The target was the ribosomal processing cysteine protease Prp from Eubacteriales. Its binding site was a largely helical surface, where aliphatic and aromatic side chains lay among serines, threonines and a few longer polar or charged residues.

Target sequence: MICVRLYFKNYNLYRFRVEGHANYSRHGSDIVCAGVSTLVLTTINSIDAFLDETISINEQDEKKGIIDCTFLERENGVYNAQTTILLKSMVLGLESIEQKYGEYISIKKLKPKDFR

The starting design was a helical minibinder of 64 residues: SVSEAIAKLARYIAEEPEEAFEIFLRTLRKFSDNPLLREGYTGMADAFPPDDPVGQRIREVLSQ

Predicted starting complex, target first:
């Protein structure tokens, strides 16, 4: 199962964690895992390559599809409009996958009270 | 499908101010040589009808 954790502060995403296996048995590939990887990597790559954001990598394992990253300016309450659009589109894409493949992917939205 | 979910991401970005969509297209151009991403991007493009202007811009970028 792919597990997605989305961390919000003041209704703005500032950190996300994606980890997982598909339980689908396909020879060497997993279309849901590939789609999630495409959404997540495209979003990170666009922000990292073209926007002025400081991305702190908390954990990364390419073989297992683990990535956990924090957008430091957003953690401190500074929200770039283009970054916000790109992150929101990633969340909408992930939710669309969950709607169709809900036995395969789980999305949790976390707020400060959920950390404590 | 998964490709249709990825196409929803692209359409959402295309409905926002053009700057975000241009950043998205530059990303596709820069990273489409990665085989994993190229497969996902091709599937995304194919999820758009042939006459859809968003899909046409994406196909144009991927054809380089």
């Amino acid at each position: 199962m792919i597990c997605v954790r989305l961390y919000f502060k003041n209704y703005n995403l500032y950190r996300f964690r994606v980890e997982g296996h598909a339980n689908y048995s396909r020879h060497g590939s997993d279309i849901v895992c590939a789609g999630v990887s495409t959404l997540v990597l495209t979003t990170i790559n666009s922000i990292d390559a073209f926007l002025d954001e400081t991305i702190s990598i908390n954990e990364q394992d390419e073989k297992k599809g683990i990535i956990d990253c924090t957008f430091l300016e957003r953690e401190n309450g500074v929200y770039n409009a283009q970054t916000t659009i790109l992150l929101k589109s990633m969340v909408l894409g992930l939710e669309s996958i969950e709607q169709k493949y809900g036995e395969y992917i789980s999305i949790k939205k976390l707020k400060p009270k959920d950390f404590r | 499908s998964v490709s249709e979910a990825i196409a929803k991401l692209a359409r959402y970005i295309a409905e926002e101010p053009e700057e975000a969509f241009e950043i998205f297209l530059r990303t596709l151009r820069k990273f489409s040589d990665n085989p994993l991403l190229r497969e996902g991007y091709t599937g995304m493009a194919d999820a758009f009808p042939p006459d859809d202007p968003v899909g046409q811009r994406i196909r144009e970028v991927l054809s380089q």

All structures and outcomes described here were computed, not measured. Each candidate was made from the incumbent, the best design up to that point, and compared with it.

## Candidate 1: position 4

The binder with leucine in place of Glu4 was predicted to bind far less avidly than the starting design. In the binder's first helix, the glutamate had formed a salt bridge with target Lys100. Leucine could offer no such pairing, but the variant could not be placed reliably on the target, so the cause of so large a loss remained open.

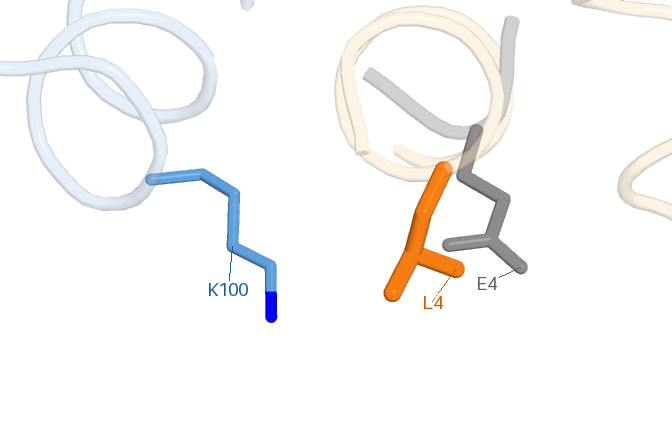
Leucine (orange) in place of binder Glu4 (gray), with target Lys100 (blue). Only one of the repeated predictions is pictured each time, with dashes for its possible hydrogen bonds; a bond that most other predictions lack is treated as absent in the text.

## Candidate 2: positions 27 and 37

With tryptophan in place of Thr27 and glutamine in place of Leu37, much predicted affinity was lost. Thr27, in the second helix, had rested against target Asn45 and Ser46, and Leu37, in the third, against target Leu41. No dependable binding arrangement emerged. Crowding by the indole and loss of a nonpolar contact were both plausible causes.

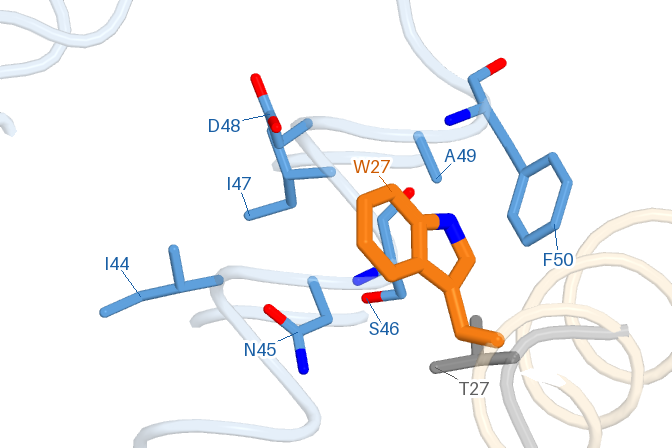
Tryptophan in place of Thr27, overlaid on the earlier design's pose, with target residues Ile44 through Phe50.

## Candidate 3: positions 17 and 36

Serine in place of Pro17, together with phenylalanine in place of Leu36, raised predicted affinity greatly. The loop proline had made no lasting contact, whereas serine hydrogen-bonded to target Gln82, as the backbone of binder Ala20 now did too. In the third helix, leucine had only grazed target Ser37 and Thr38, while the broader aromatic ring lay against target Ala34 and Ser37. Either swap or both could have supplied the gain, and both passed into the new incumbent.

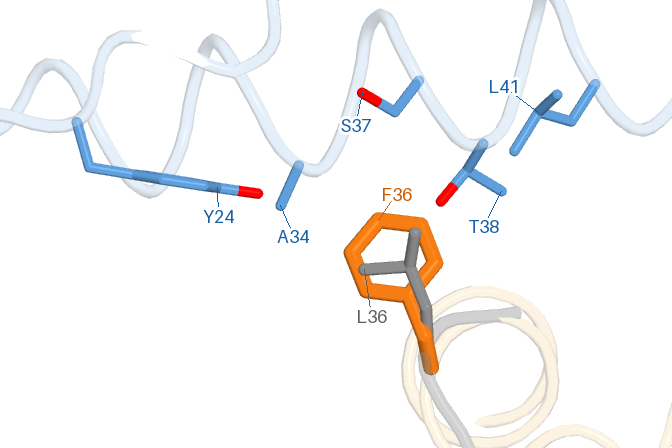
Phenylalanine in place of Leu36, with target Tyr24, Ala34, Ser37, Thr38 and Leu41.

## Candidate 4: positions 13 and 26

In the model, valine in place of Ile13 and leucine in place of Arg26 weakened the interface severely. The first-helix isoleucine had reached target Leu86 and Ser89, of which the shorter valine kept only Leu86. In the second helix, leucine met target Phe50 as arginine had, and binder Ile23 gained contact with target Ser46. Reduced reach at position 13 may have mattered, but neither swap was tested alone.

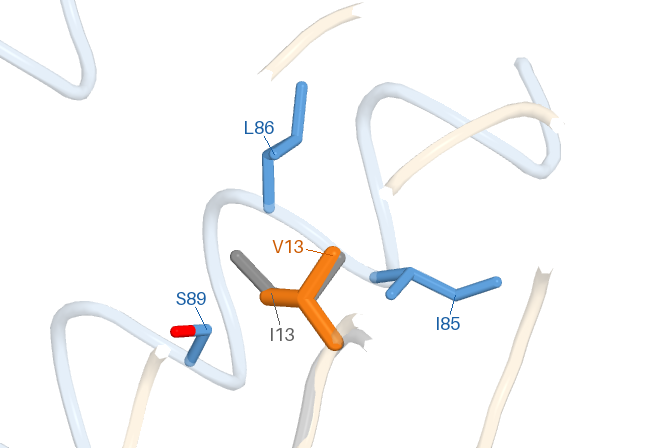
Valine in place of Ile13, with target Ile85, Leu86 and Ser89.

## Candidate 5: position 9

The binder with glycine in place of Leu9 was expected to bind more avidly than the incumbent. Leucine had leaned on target Leu39 and Ser89, whereas glycine made a backbone hydrogen bond to Ser89. Binder Lys8 also gained contact with target Leu92, and binder Tyr12 with target Ile85. Removing the bulky side chain apparently let the first helix settle more closely, and this candidate became the incumbent.

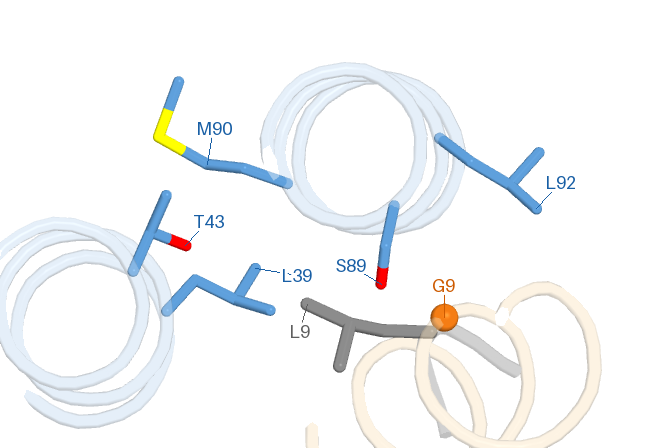
Glycine in place of Leu9, with target Leu39, Thr43, Ser89, Met90 and Leu92.

## Candidate 6: position 8

With tyrosine in place of Lys8, predicted affinity was neither appreciably gained nor lost. Both side chains lay against target Leu92, suggesting that the lysine's hydrocarbon stem already supplied what the ring could offer. Lysine was retained.

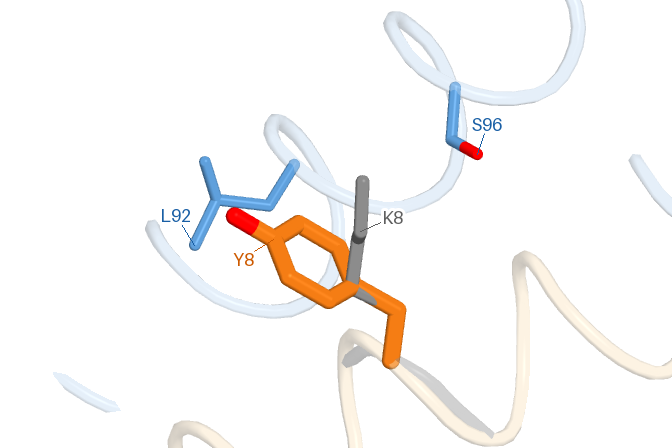
Tyrosine in place of Lys8, with target Leu92 and Ser96.

## Candidate 7: position 24

Methionine in place of Phe24 left computed affinity about unchanged. The ring had extended from the second helix to target Thr42, while the flexible methionine found no consistent partner. That contact seemed to contribute little, and the swap was not kept.

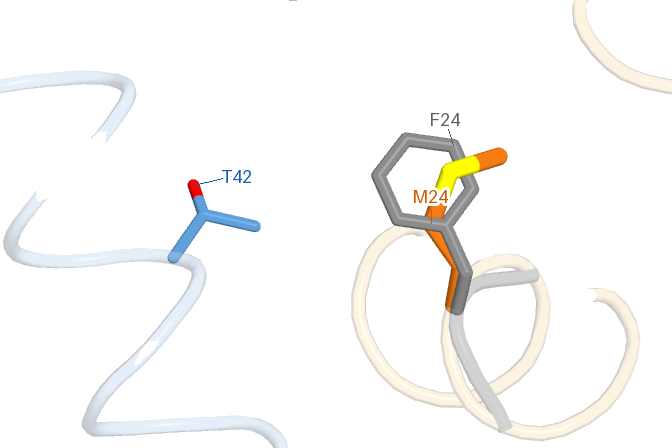
Methionine in place of Phe24, with target Thr42.

## Candidate 8: positions 9 and 40

The model indicated that alanine in place of both Gly9 and Gly40 left the interface about as strong. Ala9 preserved the backbone hydrogen bond to target Ser89. In the third helix, Ala40 pressed on target Thr38, which glycine had scarcely reached, and binder Leu37 shifted there from target Leu41. Binder Val2 and Ile13 lost target Gly35 and Ile85, respectively. Gains and losses may have cancelled, and both glycines stayed.

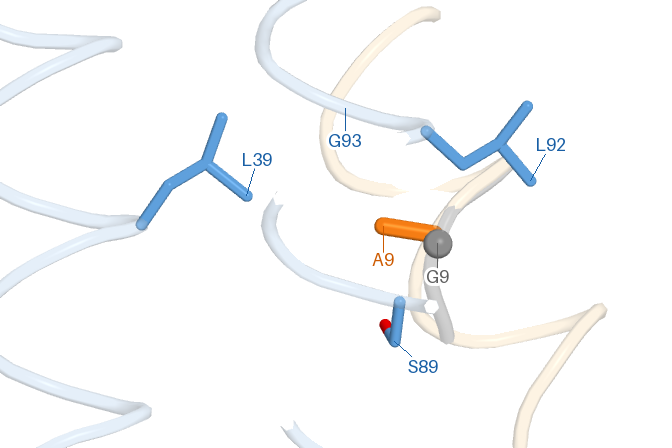
Alanine in place of Gly9, with target Leu39, Ser89, Leu92 and Gly93.

## Candidate 9: position 17

The binder with asparagine in place of Ser17 was predicted to bind about as avidly as the incumbent. The loop residue exchanged its hydrogen bond to target Gln82 for packing against target Ile85. Binder Ala20 gained packing against Gln82, while binder Ile13 lost target Leu86. The serine's hydrogen bond thus appeared replaceable, though serine was kept.

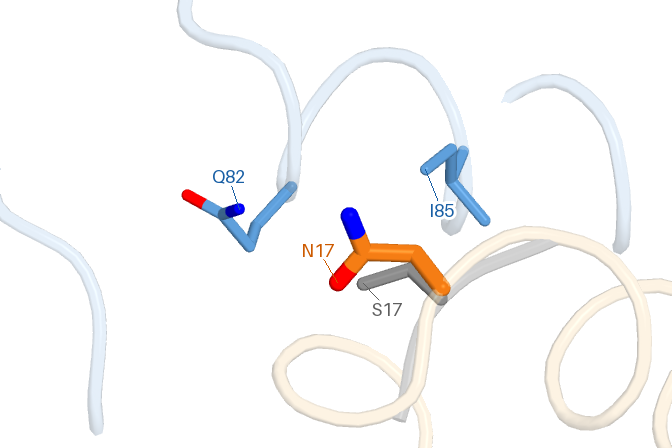
Asparagine in place of Ser17, with target Gln82 and Ile85.

## Candidate 10: positions 6 and 9

As a result of leucine in place of Ile6 and proline in place of Gly9, little predicted affinity was gained or lost. Position 6 moved from target Thr38 and Leu39 to Gly35. Proline, lacking an amide hydrogen, gave up the backbone hydrogen bond but nestled against target Leu39, Ser89 and Gly93. Among other shifts, the backbone of binder Val2 hydrogen-bonded to target Tyr101, and binder Lys8 lost target Leu92. The exchanges seemed to balance, and neither swap was adopted.

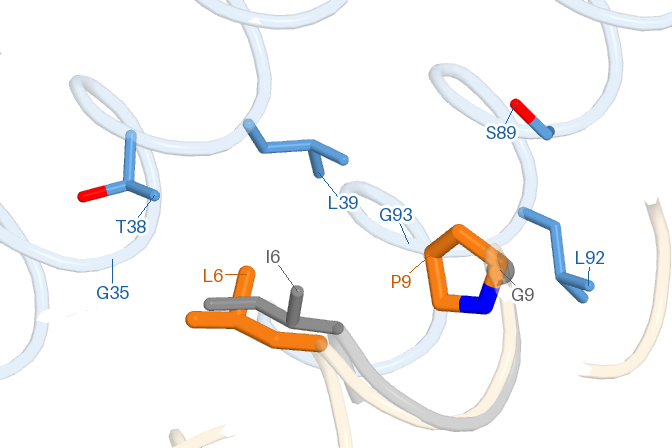
Proline in place of Gly9 and leucine in place of Ile6, with target Gly35, Thr38, Leu39, Ser89, Leu92 and Gly93.

## Candidate 11: positions 27 and 41

Leucine in place of Thr27, with aspartate in place of Tyr41, lowered predicted affinity sharply. Thr27 had fitted against target Asn45 and Ser46, while the third-helix tyrosine had covered target Thr38 and Thr42 and hydrogen-bonded to the latter. The variant had no trustworthy bound structure. As in the second candidate, a larger residue at position 27 may have been obstructive, although trading an aromatic ring for a short, charged group could equally have been responsible.

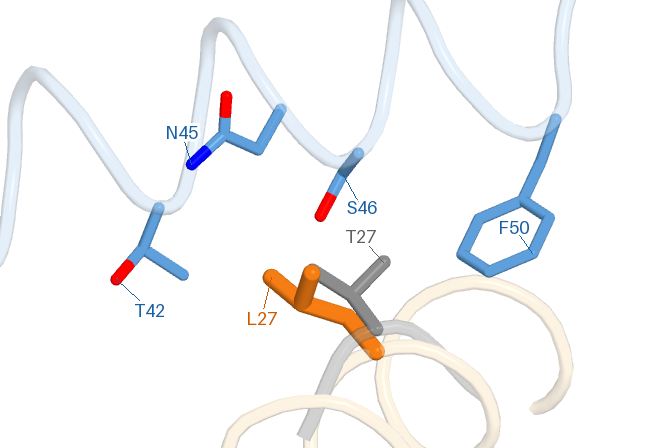
Leucine in place of Thr27, with target Thr42, Asn45, Ser46 and Phe50.

## Candidate 12: positions 13 and 40

According to the model, arginine in place of Ile13 and asparagine in place of Gly40 weakened the interface. Arginine kept contact with target Ser89 and hydrogen-bonded to it, but abandoned target Ile85 and Leu86. Asn40 met target Thr38 more fully than glycine had. Binder Thr27 traded packing against target Asn45 for a hydrogen bond to Ser46, and binder Val2 and Leu37 lost target Gly35 and Leu41, respectively. The new polar contacts apparently did not repay the lost nonpolar packing.

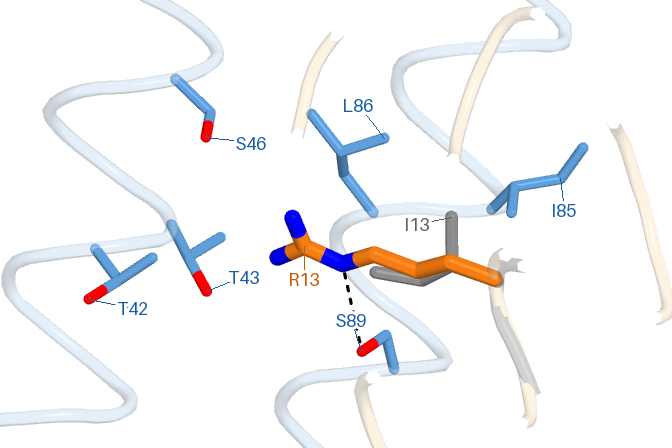
Arginine in place of Ile13, with target Thr42, Thr43, Ser46, Ile85, Leu86 and Ser89.

## Candidate 13: position 26

The binder with glutamine in place of Arg26 was expected to bind roughly as avidly as the incumbent. Glutamine preserved the contact with target Phe50, although binder Phe24 lost target Thr42. Arginine was retained, but its charge seemed unnecessary. This cast more suspicion on the fourth candidate's valine, without clearing the accompanying leucine.

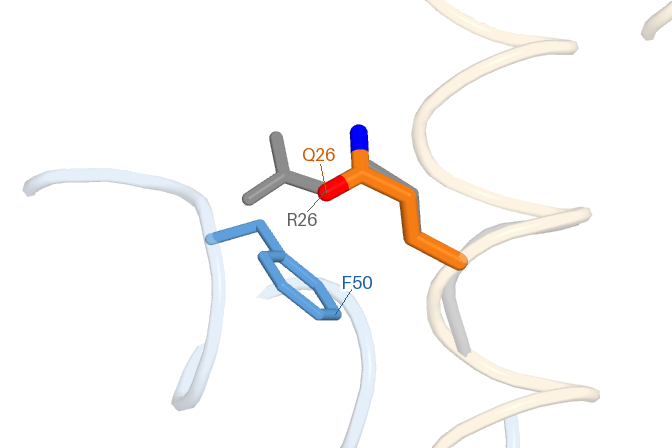
Glutamine in place of Arg26, with target Phe50.

## Candidate 14: positions 4 and 20

With tyrosine in place of Glu4 and serine in place of Ala20, computed affinity showed no clear gain or loss. Tyrosine surrendered the salt bridge to target Lys100 and found no stable substitute. In the second helix, Ser20 still touched target Ile85 but lacked the backbone hydrogen bond to target Gln82, while binder Val2 gained target Ile97. The salt bridge therefore looked dispensable here, making its loss a doubtful explanation for the first candidate. Neither swap was carried forward.

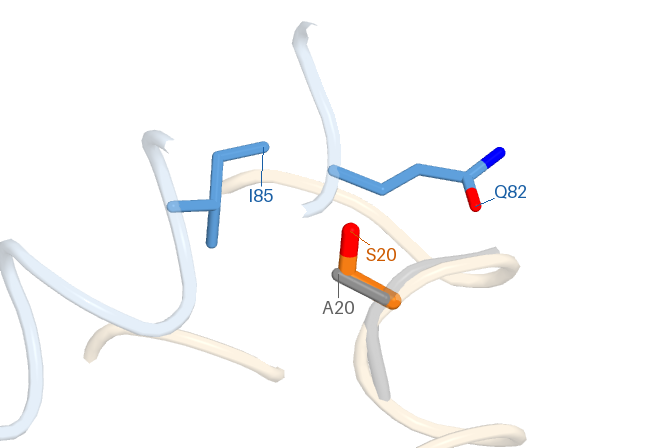
Serine in place of Ala20, with target Gln82 and Ile85.

## Candidate 15: position 8

Leucine in place of Lys8 kept predicted affinity about level. Like lysine and tyrosine, it rested on target Leu92, which seemed to accept quite different sources of hydrocarbon surface. The incumbent stood.

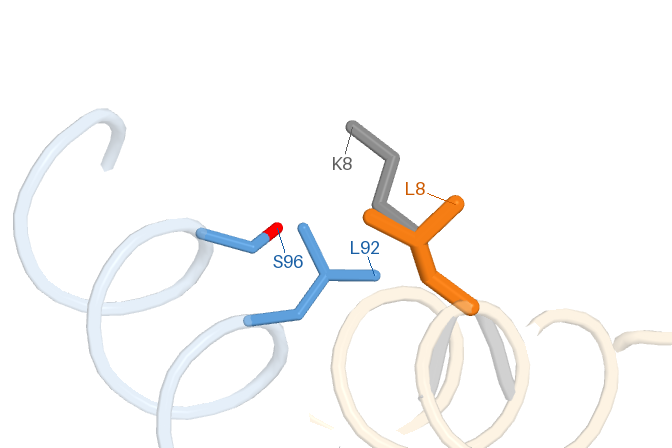
Leucine in place of Lys8, with target Leu92 and Ser96.

## Candidate 16: positions 2 and 17

In the model, proline in place of Val2 and aspartate in place of Ser17 left the strength of the interface essentially intact. At the start of the first helix, proline kept target Ile31 and Tyr101 but lost Gly35. Aspartate maintained the hydrogen bond to target Gln82 and also touched Ile85. Binder Ala5 and Ala20 gained packing against target Gly93 and Gln82, respectively. Each new residue seemed to do much of its predecessor's work, and neither was adopted.

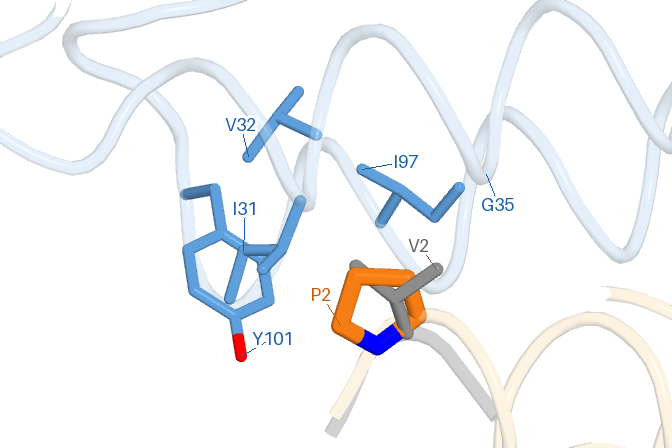
Proline in place of Val2, with target Ile31, Val32, Gly35, Ile97 and Tyr101.

## Candidate 17: position 6

The binder with serine in place of Ile6 was predicted to bind about as avidly as the incumbent. Isoleucine had covered target Thr38 and Leu39, whereas serine merely brushed Leu39. Binder Val2, Ala5 and Leu37 gained contacts with target Ile97, Gly93 and Thr38, respectively, which may have compensated. Isoleucine stayed.

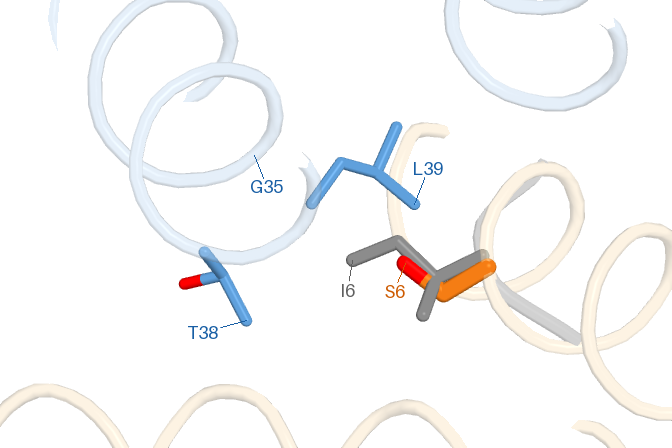
Serine in place of Ile6, with target Gly35, Thr38 and Leu39.

## What the predictions favored

The best design overall was the fifth candidate, with glycine in place of Leu9, serine in place of Pro17 and phenylalanine in place of Leu36. It was predicted to bind far better than the starting design, through a confidently modelled interface.

Final sequence: SVSEAIAKGARYIAEESEEAFEIFLRTLRKFSDNPFLREGYTGMADAFPPDDPVGQRIREVLSQ

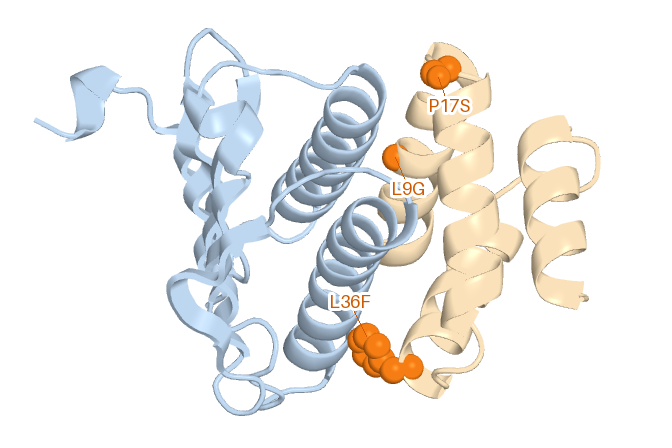
The whole final complex, with the target pale blue, the binder pale orange and the side chains that differ from the start as orange spheres.

Along the binder's first helix, the predictions favored a compact residue at position 9, opposite target Ser89. Glycine outperformed leucine, and alanine and proline were tolerated alongside other swaps. Isoleucine appeared to suit position 13, against target Ile85 and Leu86. The largest predicted gain came from combining a small polar residue at position 17, near target Gln82, with phenylalanine at position 36, over target Ala34 and Ser37. Binder positions 6, 8, 24 and 26 each accepted single swaps with little effect.

The predictions also favored keeping binder Thr27 against target Asn45 and Ser46, nonpolar Leu37 against target Leu41, and aromatic Tyr41 across target Thr38 and Thr42. They argued directly against leucine at position 4. On the less certain evidence of paired swaps, they also argued against a shorter or charged residue at 13, leucine at 26, added bulk at 27, a polar residue at 37 and an acidic one at 41.